Reading a binder against a NIPSNAP domain protein, one change at a time

What is the target, and what does the starting design look like? The target is a NIPSNAP domain-containing protein from Acidimicrobiia, and the binder is a 79-residue minibinder made of three helices.

Target sequence: MSHLYEFRDYHFNGDFDAYKEWWKEGLAVLGARMDVLGVWFDCGIPARISGADPMPLPHGSANVTWVIRWDDLAQRDQTWEALQDNEEWIACAERHPGFEGYQHMSVRFLEQL

Starting binder sequence: RRRERREARIRRRLRRLLREVLEAMKNPGDFDDKRIDRAFFDAFQLQDVLPGADPEFDAEARLVIQLLRLLLRRRRRRR

Backbone model:
Amino acid sequence: MSHLYEFRDYHFNGDFDAYKEWWKEGLAVLGARMDVLGVWFDCGIPARISGADPMPLPHGSANVTWVIRWDDLAQRDQTWEALQDNEEWIACAERHPGFEGYQHMSVRFLEQL
Amino acid sequence: RRRERREARIRRRLRRLLREVLEAMKNPGDFDDKRIDRAFFDAFQLQDVLPGADPEFDAEARLVIQLLRLLLRRRRRRR
Repeated sequence: MSHLYEFRDYHFNGDFDAYKEWWKEGLAVLGARMDVLGVWFDCGIPARISGADPMPLPHGSANVTWVIRWDDLAQRDQTWEALQDNEEWIACAERHPGFEGYQHMSVRFLEQL
Repeated sequence: RRRERREARIRRRLRRLLREVLEAMKNPGDFDDKRIDRAFFDAFQLQDVLPGADPEFDAEARLVIQLLRLLLRRRRRRR
């Protein structure tokens, strides 16, 4: 009945325009295999943080967020594991503007109210 | 049992990747920029499929990333 929601928050400080362009292909490949609810990019408005900053300087708050809906953790883990050797995903990743650009990555598992 | 075998497989992949990167630190010509980027991709994917309950796994994955950043800097300086 209830679903598992995976929230992925990244800070990418490489070529951000190339990264957004790459995401068009990335979303097509990933979306064929998982239920991606959305991908959002920093729009230039500074983050507003009250209390302790979970993504402290020098890298700052995440500038990319995307969300995936799963049946359960087993489906999620199996899908990501299968992608490790998937030739279409690997080829897509080879066109990525550089994985060195990820300064932090955070993955949260949430349930819906 | 299936979950334990899967986790063991992922951990072996990480250990193999770490050994390859350590060898590349000794023999800088073993990894070109494309192989370094593929190693970043592999390392991030491995972190993603084993939930972080094991501090030793997390430390090894972070070490791989740190070594790859150093190797990339060394290659770019030699150019």

How does the binder sit? Helix 1 lays Arg6, Arg9 and Arg13 along the target's acidic residues Asp77, Glu81 and Asp85. Helix 2 runs through the middle, with Phe40, Phe41 and Phe44 against a patch that includes the target's Trp89, Phe99 and Tyr102, while Asp48 and Val49 sit near the target's Arg76 and Trp80. Helix 3 adds Arg69, Leu72 and Arg76 around the target's Glu100.

How should the answers be read? All structures and outcomes here are computed by a model that predicts how the two chains fit together; no experiment has tested them. "The parent" means the best design so far, and every trial is compared with it. A favored variant becomes the next parent.

Trial 1: What happens when Leu46 to His, in helix 2, is combined with Arg69 to Trp, in helix 3?

Prediction: The pair ranks far lower, and the parent stays. Leu46 only grazes the target's Gln84, whereas the Arg69 side chain hydrogen-bonds to the backbone of the target's Glu100 and Tyr102. The model finds no reliable placement for the variant, so its new contacts cannot be read. Losing the arginine's polar hold is a likely cost, though the trial does not separate the two changes.

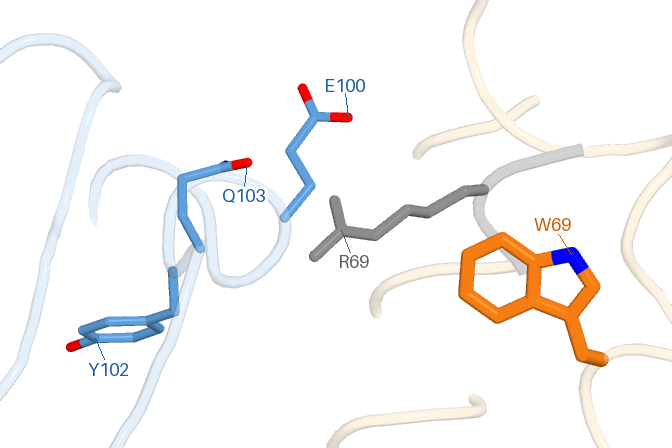
Arg69 to Trp laid onto the earlier pose, near the target's Glu100, Tyr102 and Gln103, with the old side chain gray, the new one orange and the target blue. Here and below, any dashes link polar atoms that lie close in one sampled model; the text counts only contacts that most of the models share.

Trial 2: What do Ile10 to Thr, in helix 1, and Asp48 to Ser, in helix 2, do together?

Prediction: This pair is expected to enhance affinity by a large margin, and both changes carry forward. Residue 10 lightly touches the target's Glu81 before and after. Asp48 pairs with the target's Arg8 and Arg76 but also lies near its Glu6, a like charge. Ser48 keeps a hydrogen bond to Arg8 and the backbone one to Arg76, and now packs against Trp80. Relief from the repulsion may help, although the gain belongs to the pair.

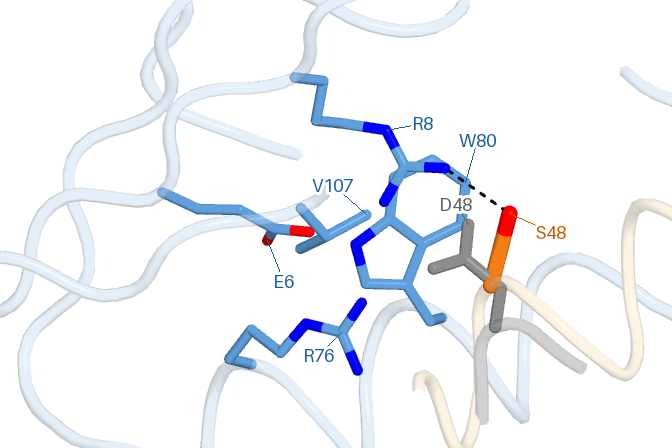
Asp48 to Ser, with the target's Glu6, Arg8, Arg76, Trp80 and Val107.

Trial 3: How does the parent respond to Arg13 to Asn in helix 1, with Asp37 to Glu and Phe40 to Ser in helix 2?

Prediction: The triple change is strongly disfavored by the calculation, and none of it is kept. In the parent, Arg13 pairs with the target's Asp85 and lies on Gln84, the Asp37 side chain hydrogen-bonds to the backbone of Phe99, and Phe40 covers Phe99 and Glu100. No dependable bound arrangement emerges for the variant. Asparagine lacks arginine's charge and serine lacks the phenyl ring, so both may contribute.

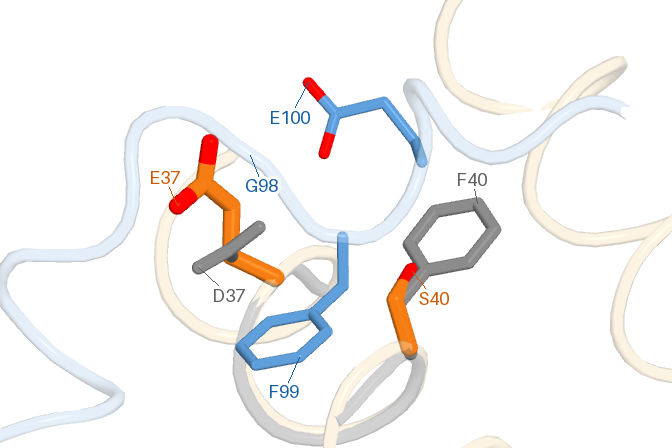
Asp37 to Glu and Phe40 to Ser, with the target's Gly98, Phe99 and Glu100.

Trial 4: Can Phe40 to Trp, in helix 2, work alongside Arg76 to Tyr, in helix 3?

Prediction: The combination is predicted to be highly deleterious, so the parent is unchanged. Phe40 rests on the target's Phe99 and Glu100, and the binder's Arg76 forms a salt bridge with that same Glu100. The variant's position is too uncertain to show what replaces these contacts. Tryptophan is still aromatic, but tyrosine cannot supply arginine's positive charge, which is one plausible part of the loss.

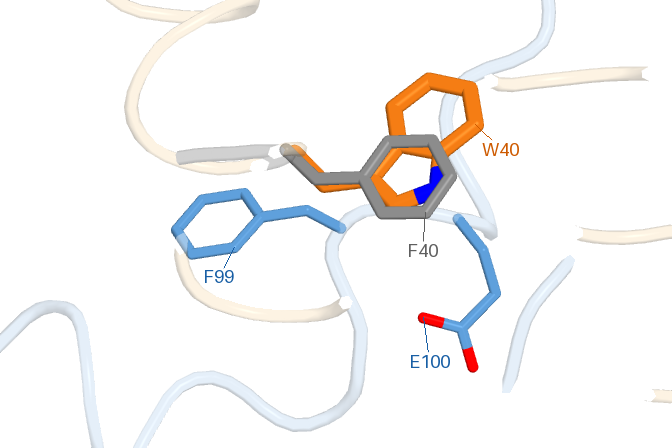
Phe40 to Trp, with the target's Phe99 and Glu100.

Trial 5: What follows from Pro51 to Tyr, in the loop after helix 2, and Leu72 to Gln, in helix 3?

Prediction: The variant ranks lower, and neither change is adopted. Pro51 nestles against the target's Arg76, Val107 and Phe109. Tyr51 instead hydrogen-bonds to the backbone of Met105 and touches Ser106 and Val107. Leu72 packs against the target's Glu100, but Gln72 makes only slight contact, and the salt bridge from the binder's Arg76 to Glu100 disappears. The new hydrogen bond probably does not repay these combined losses.

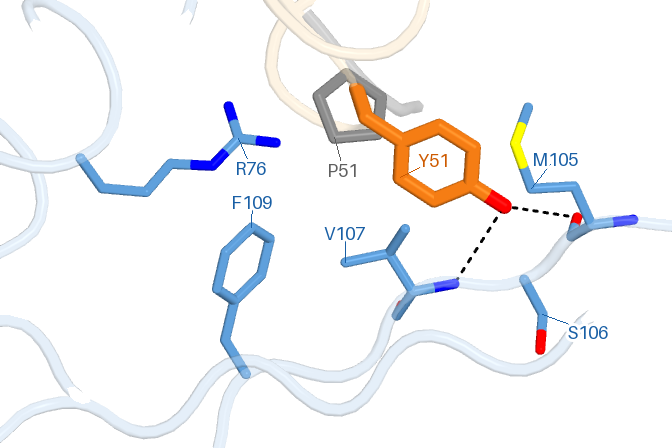
Pro51 to Tyr, with the target's Arg76, Met105, Ser106, Val107 and Phe109.

Trial 6: What if Arg13 to Ser, in helix 1, is paired with Arg69 to Leu, in helix 3?

Prediction: Affinity is expected to be greatly reduced, and the parent remains. Arg13 gives up its salt bridge to the target's Asp85 and its packing on Gln84; Ser13 has no lasting contact with the target. Leu69 only brushes Glu100, without the hydrogen bonds Arg69 makes to the backbone of Glu100 and Tyr102. Two charged, hydrogen-bonding side chains are gone, a reasonable explanation for the drop, though their shares are unknown.

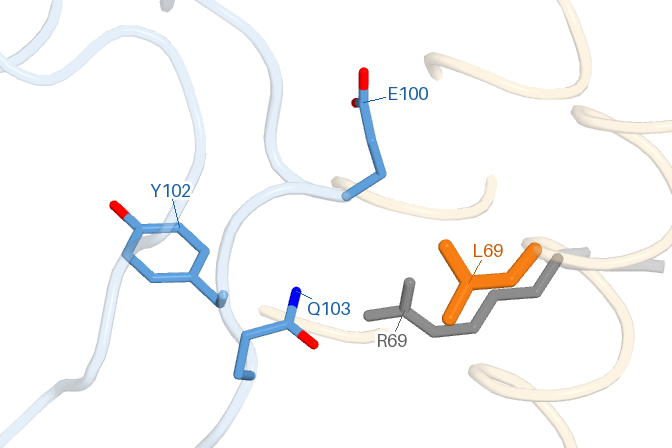
Arg69 to Leu, with the target's Glu100, Tyr102 and Gln103.

Trial 7: Do Arg9 to Tyr, in helix 1, and Asp37 to His, in helix 2, improve the fit?

Prediction: They are predicted to be deleterious together, and the parent holds. Arg9 loses its salt bridge with the target's Glu81, while Tyr9 hydrogen-bonds to Asp85. Asp37 trades its hydrogen bond to the backbone of Phe99 for one from His37 to the backbone of Ala93, plus packing on Glu94, His96 and Phe99. Nearby, Arg13 loses its salt bridge with Asp85. Less charge pairing on helix 1 may outweigh the added contacts.

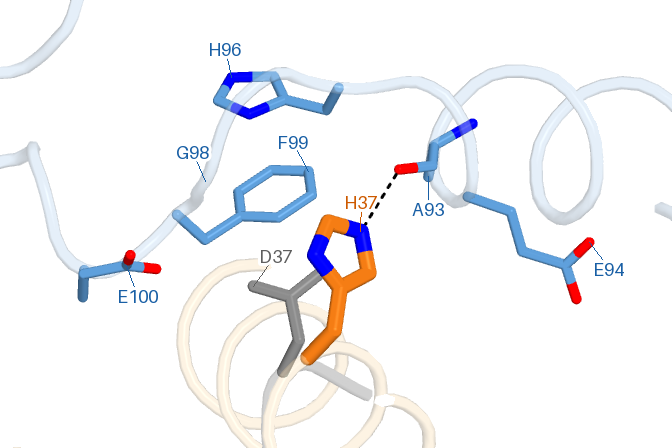
Asp37 to His, with the target's Ala93, Glu94, His96, Gly98, Phe99 and Glu100.

Trial 8: Are Phe40 to Tyr and Phe41 to Leu, neighbors in helix 2, tolerated together?

Prediction: No, the pair ranks far lower and is dropped. In the parent, Phe40 lies on the target's Phe99 and Glu100, and Phe41 on Trp89, Ala93 and Phe99. Both replacements look mild, yet the model cannot place the variant with confidence. Leucine removes an aromatic ring beside two aromatic target residues, which may matter, but the contacts alone do not explain so large a fall.

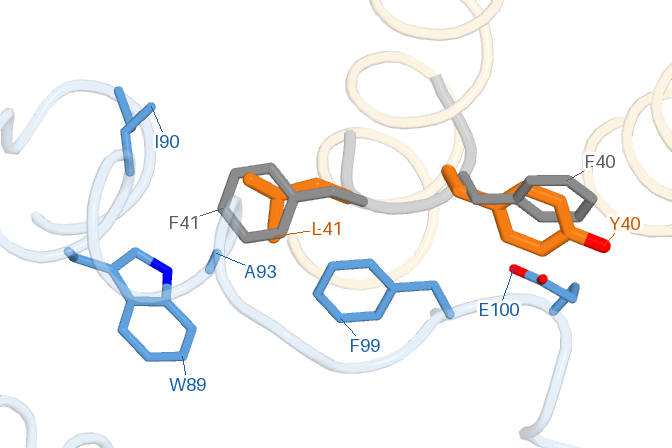
Phe41 to Leu and Phe40 to Tyr, with the target's Trp89, Ile90, Ala93, Phe99 and Glu100.

Trial 9: What is the effect of Arg6 to Lys, in helix 1, with Val49 to Tyr, at the end of helix 2?

Prediction: The calculation strongly disfavors this pair, so the parent carries on. Arg6 packs on the target's Asp77, Gln78 and Glu81 and forms a salt bridge with Glu81; Lys6 retains only the packing on Glu81. Tyr49 keeps the backbone hydrogen bond to the target's Arg76 and still touches Trp80 and Glu81, but exchanges Gln84 for Asp77. Tyrosine's extra bulk may fit poorly where valine was snug.

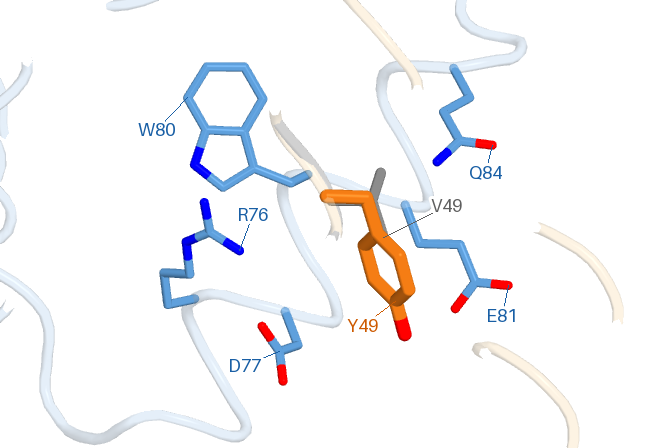
Val49 to Tyr, with the target's Arg76, Asp77, Trp80, Glu81 and Gln84.

Trial 10: How do Phe44 to Lys and Val49 to Ile, both in helix 2, fare?

Prediction: A large loss of affinity is expected, and the parent is retained. Phe44 packs on the target's Phe99, Tyr102 and Met105, while Val49 packs on Trp80, Glu81 and Gln84. The variant has no trustworthy docked position. Putting lysine's charge against a largely nonpolar patch is the likelier problem, since isoleucine differs from valine by a single carbon, but the trial cannot prove it.

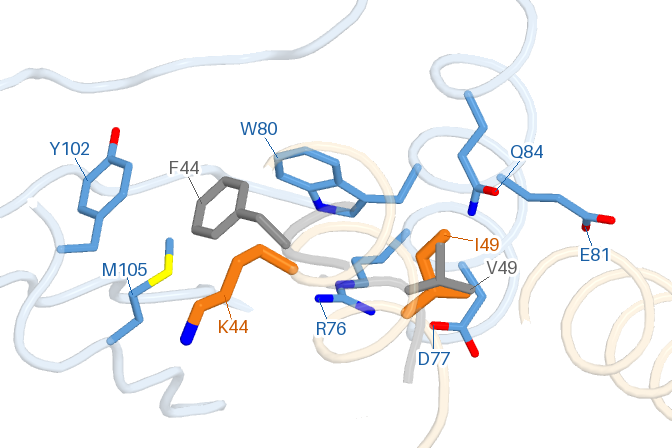
Val49 to Ile and Phe44 to Lys, with the target's Arg76, Asp77, Trp80, Glu81, Gln84, Tyr102 and Met105.

Trial 11: What becomes of the parent with Val49 to Trp, in helix 2, and Arg69 to His, in helix 3?

Prediction: It ranks far lower, and both changes are discarded. The parent relies on Val49 against the target's Trp80, Glu81 and Gln84, and on Arg69 hydrogen-bonding to the backbone of Glu100 and Tyr102. With the variant's pose unsettled, no replacement contacts can be named. Tryptophan is much larger than valine and histidine is shorter than arginine, so poor fit at either site is possible.

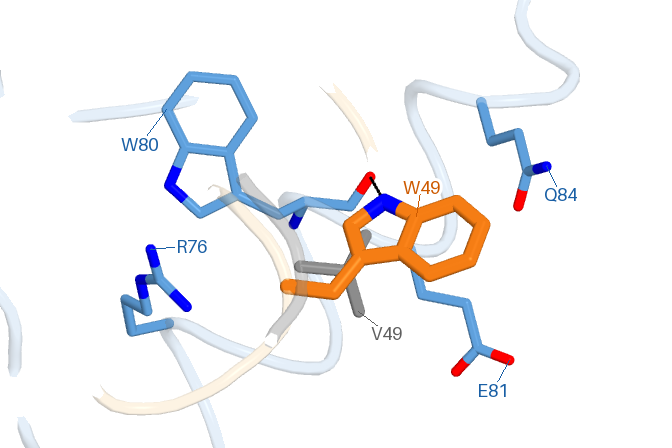
Val49 to Trp, with the target's Arg76, Trp80, Glu81 and Gln84.

Trial 12: What does Phe41 to Leu, in helix 2, do when joined by Arg69 to Glu, in helix 3?

Prediction: The result is predicted to be severely deleterious, leaving the parent in place. Leu41 still meets the target's Ala93 and Phe99 but no longer Trp89. Glu69 has no stable contact, so the hydrogen bonds to the backbone of Glu100 and Tyr102 are lost. The whole binder also shifts, and Gln45 loses its hydrogen bond to Trp89. Reversing the charge at position 69, close to the target's Glu100, may add repulsion.

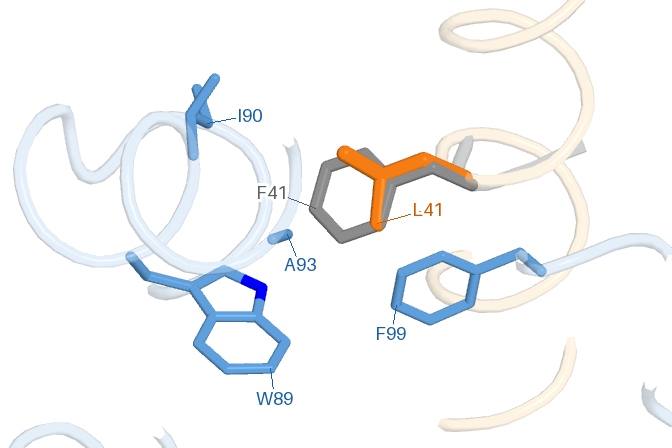
Phe41 to Leu, with the target's Trp89, Ile90, Ala93 and Phe99.

Trial 13: Can helix 2 accept Phe40 to Glu and Phe44 to Met at once?

Prediction: This double change is heavily disfavored by the calculation and goes no further. Phe40 covers the target's Phe99 and Glu100; Phe44 covers Phe99, Tyr102 and Met105. The model offers no firm placement once both rings are gone. A glutamate facing the target's Glu100 would bring like charges together, a plausible source of trouble, while the part played by methionine stays unresolved.

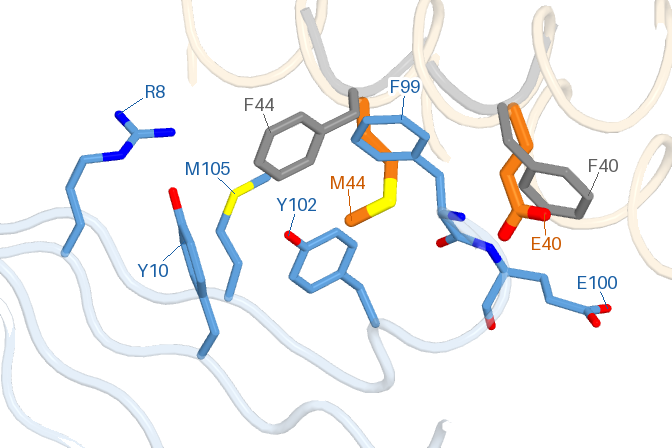
Phe44 to Met and Phe40 to Glu laid onto the earlier pose, with the target's Arg8, Tyr10, Phe99, Glu100, Tyr102 and Met105.

Trial 14: What do Phe44 to Tyr, in helix 2, and Arg77 to Ala, near the end of helix 3, bring?

Prediction: The pair is favored, a plain improvement, and both changes join the parent. Tyr44 packs on the same target residues as Phe44: Phe99, Tyr102 and Met105. Residue 77 has no lasting target contact in either form. Tyrosine keeps the ring and adds a polar hydroxyl, which may suit this partly polar patch, but the listed contacts do not show where the gain arises.

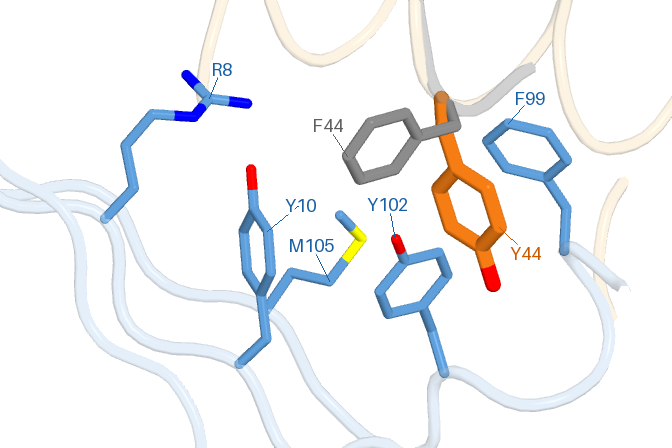
Phe44 to Tyr, with the target's Arg8, Tyr10, Phe99, Tyr102 and Met105.

Trial 15: How do Phe40 to Leu and Val49 to Lys, both in helix 2, affect the new parent?

Prediction: They are expected to reduce affinity sharply, so neither is kept. Phe40 sits on the target's Phe99 and Glu100, and Val49 on Trp80, Glu81 and Gln84. The variant has no well-defined pose to compare. Lysine replaces a compact nonpolar side chain with a long charged one, which may disturb the packing near Trp80, while leucine gives up the ring at position 40.

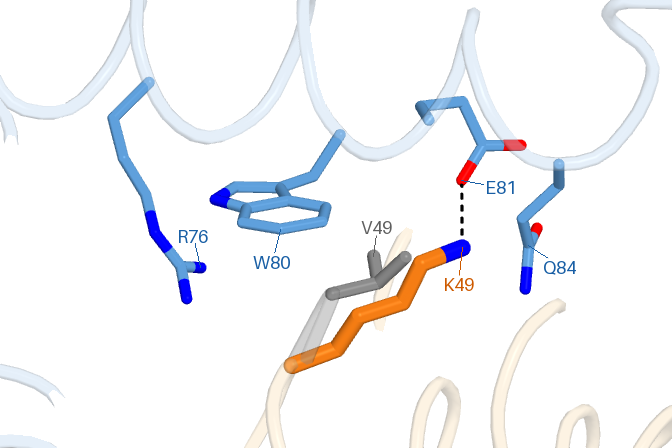
Val49 to Lys, with the target's Arg76, Trp80, Glu81 and Gln84.

Trial 16: Do Phe40 to Arg and Leu46 to Asp, again in helix 2, help?

Prediction: They do not; the variant ranks far lower, and the parent stands. Phe40 packs on the target's Phe99 and Glu100, while Leu46 barely reaches Gln84. Where the altered binder would sit is unclear. Arginine could in principle attract Glu100, but it lacks the nonpolar ring that lies on Phe99, and that loss probably counts for more.

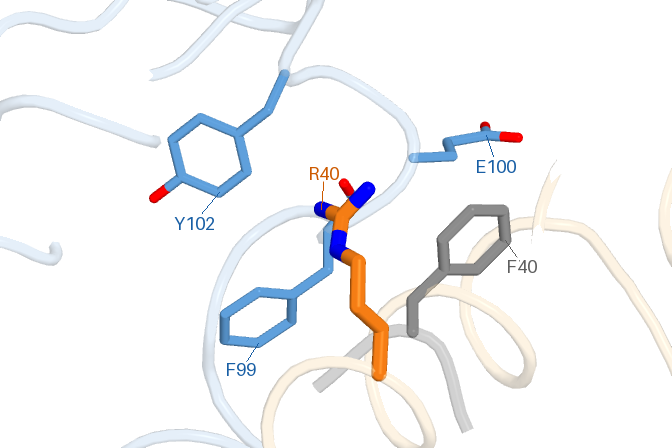
Phe40 to Arg laid onto the earlier pose, with the target's Phe99, Glu100 and Tyr102.

Trial 17: What happens when Thr10 to Ser and Arg13 to His are made in helix 1?

Prediction: The changes are predicted to be strongly deleterious, and the parent keeps Thr10 and Arg13. Residue 10 makes only marginal contact either way, moving from the target's Glu81 to Gln84. Arg13 matters more visibly: its salt bridge with Asp85 vanishes, and His13 merely skims Gln84. Arg6 also stops packing on Asp77. The shorter, more weakly charged histidine is a likely contributor.

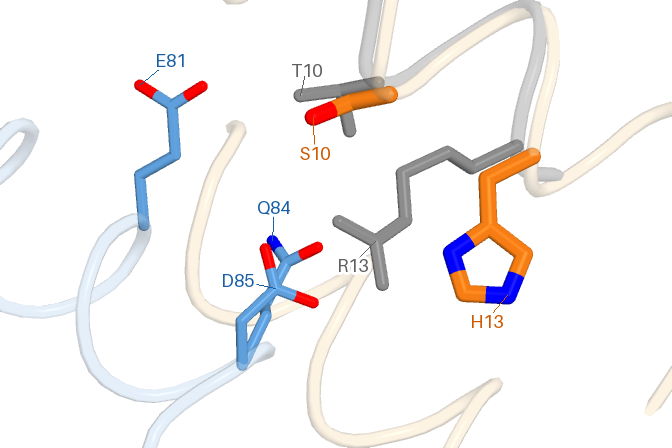
Arg13 to His and Thr10 to Ser, with the target's Glu81, Gln84 and Asp85.

Trial 18: What is the result of Arg2 to Glu and Arg16 to Ala, in helix 1, with Gln45 to Met, in helix 2?

Prediction: The triple change ranks higher, a plain gain, and all three become part of the parent. Arg2 has only a faint touch on the target's Gln78, which Glu2 loses, and residue 16 has no steady contact before or after. Gln45 hydrogen-bonds to and packs on Trp89; Met45 drops the hydrogen bond but packs on Trp80, Leu83, Gln84 and Trp89. Its nonpolar chain may suit this surface better, although the other changes could also contribute.

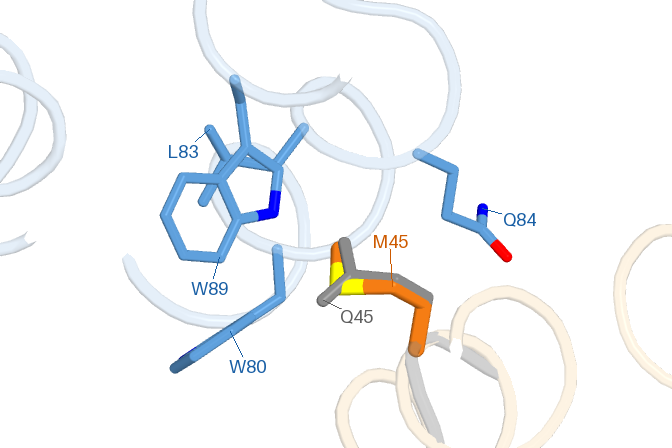
Gln45 to Met, with the target's Trp80, Leu83, Gln84 and Trp89.

Trial 19: Can Asp37 to Glu and Tyr44 to Glu, both in helix 2, add to this parent?

Prediction: The calculation disfavors them, and the parent stays as it is. The Asp37 side chain hydrogen-bonds to the backbone of the target's Phe99, but Glu37 finds no steady partner. Tyr44 packs on Phe99, Tyr102 and Met105 and hydrogen-bonds to the backbone of Tyr102; Glu44 keeps only the packing on Phe99 and Tyr102. Losing the ring and both hydrogen bonds likely accounts for some of the decline.

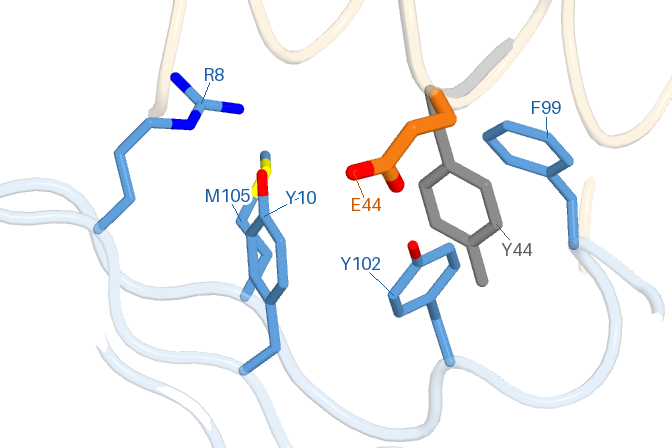
Tyr44 to Glu, with the target's Arg8, Tyr10, Phe99, Tyr102 and Met105.

Which design comes out on top? It is the parent formed in Trial 18, which ranks far higher than the starting design. It carries Arg2 to Glu, Ile10 to Thr, Arg16 to Ala, Phe44 to Tyr, Gln45 to Met, Asp48 to Ser and Arg77 to Ala.

Final binder sequence: RERERREARTRRRLRALLREVLEAMKNPGDFDDKRIDRAFFDAYMLQSVLPGADPEFDAEARLVIQLLRLLLRRRRARR

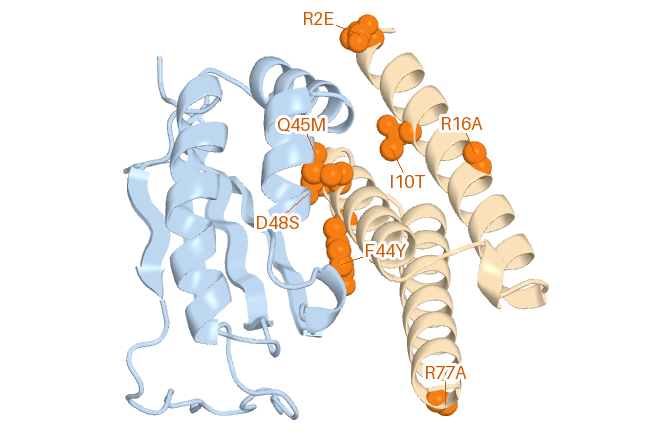
The whole final complex, with the target pale blue, the binder pale orange and the side chains that differ from the start shown as orange spheres.

What does this target want from a binder? The predictions favor a nonpolar, largely aromatic center on helix 2, framed by positive charges. Every trial combines changes, so each lesson about a single position remains tentative.

At position 40, the calculation favors phenylalanine: every variant with Ser, Trp, Tyr, Glu, Leu or Arg there falls far behind. Phe41 also looks worth keeping, as both trials with leucine do badly. Position 44 favors an aromatic residue, with tyrosine in the better design and Lys, Met and Glu in poorer ones. Methionine at 45 suits the surface around the target's Trp80 and Trp89. Val49 appears to need its compact shape, since variants with Ile, Tyr, Trp or Lys all rank far lower.

Around that center, arginines at 6, 9 and 13 meet the target's acidic helix, and none of the replacements tried there appears in a better design. Arg69 holds the backbone of Glu100 and Tyr102, and Trp, Leu, His and Glu all accompany large losses. Asp37 does a similar job at Phe99. Serine at 48 is favored over aspartate, perhaps because it avoids the target's Glu6 while still reaching Arg8.

What is best avoided? The predictions advise against placing charge in the central patch, enlarging Val49, or trading away the arginines that face acidic residues. Positions with little or no target contact, such as 2, 16 and 77, accept change within favored combinations, but light contact is no guarantee of freedom: both variants altered at Leu46 rank far lower, each alongside a change at a more important-looking position.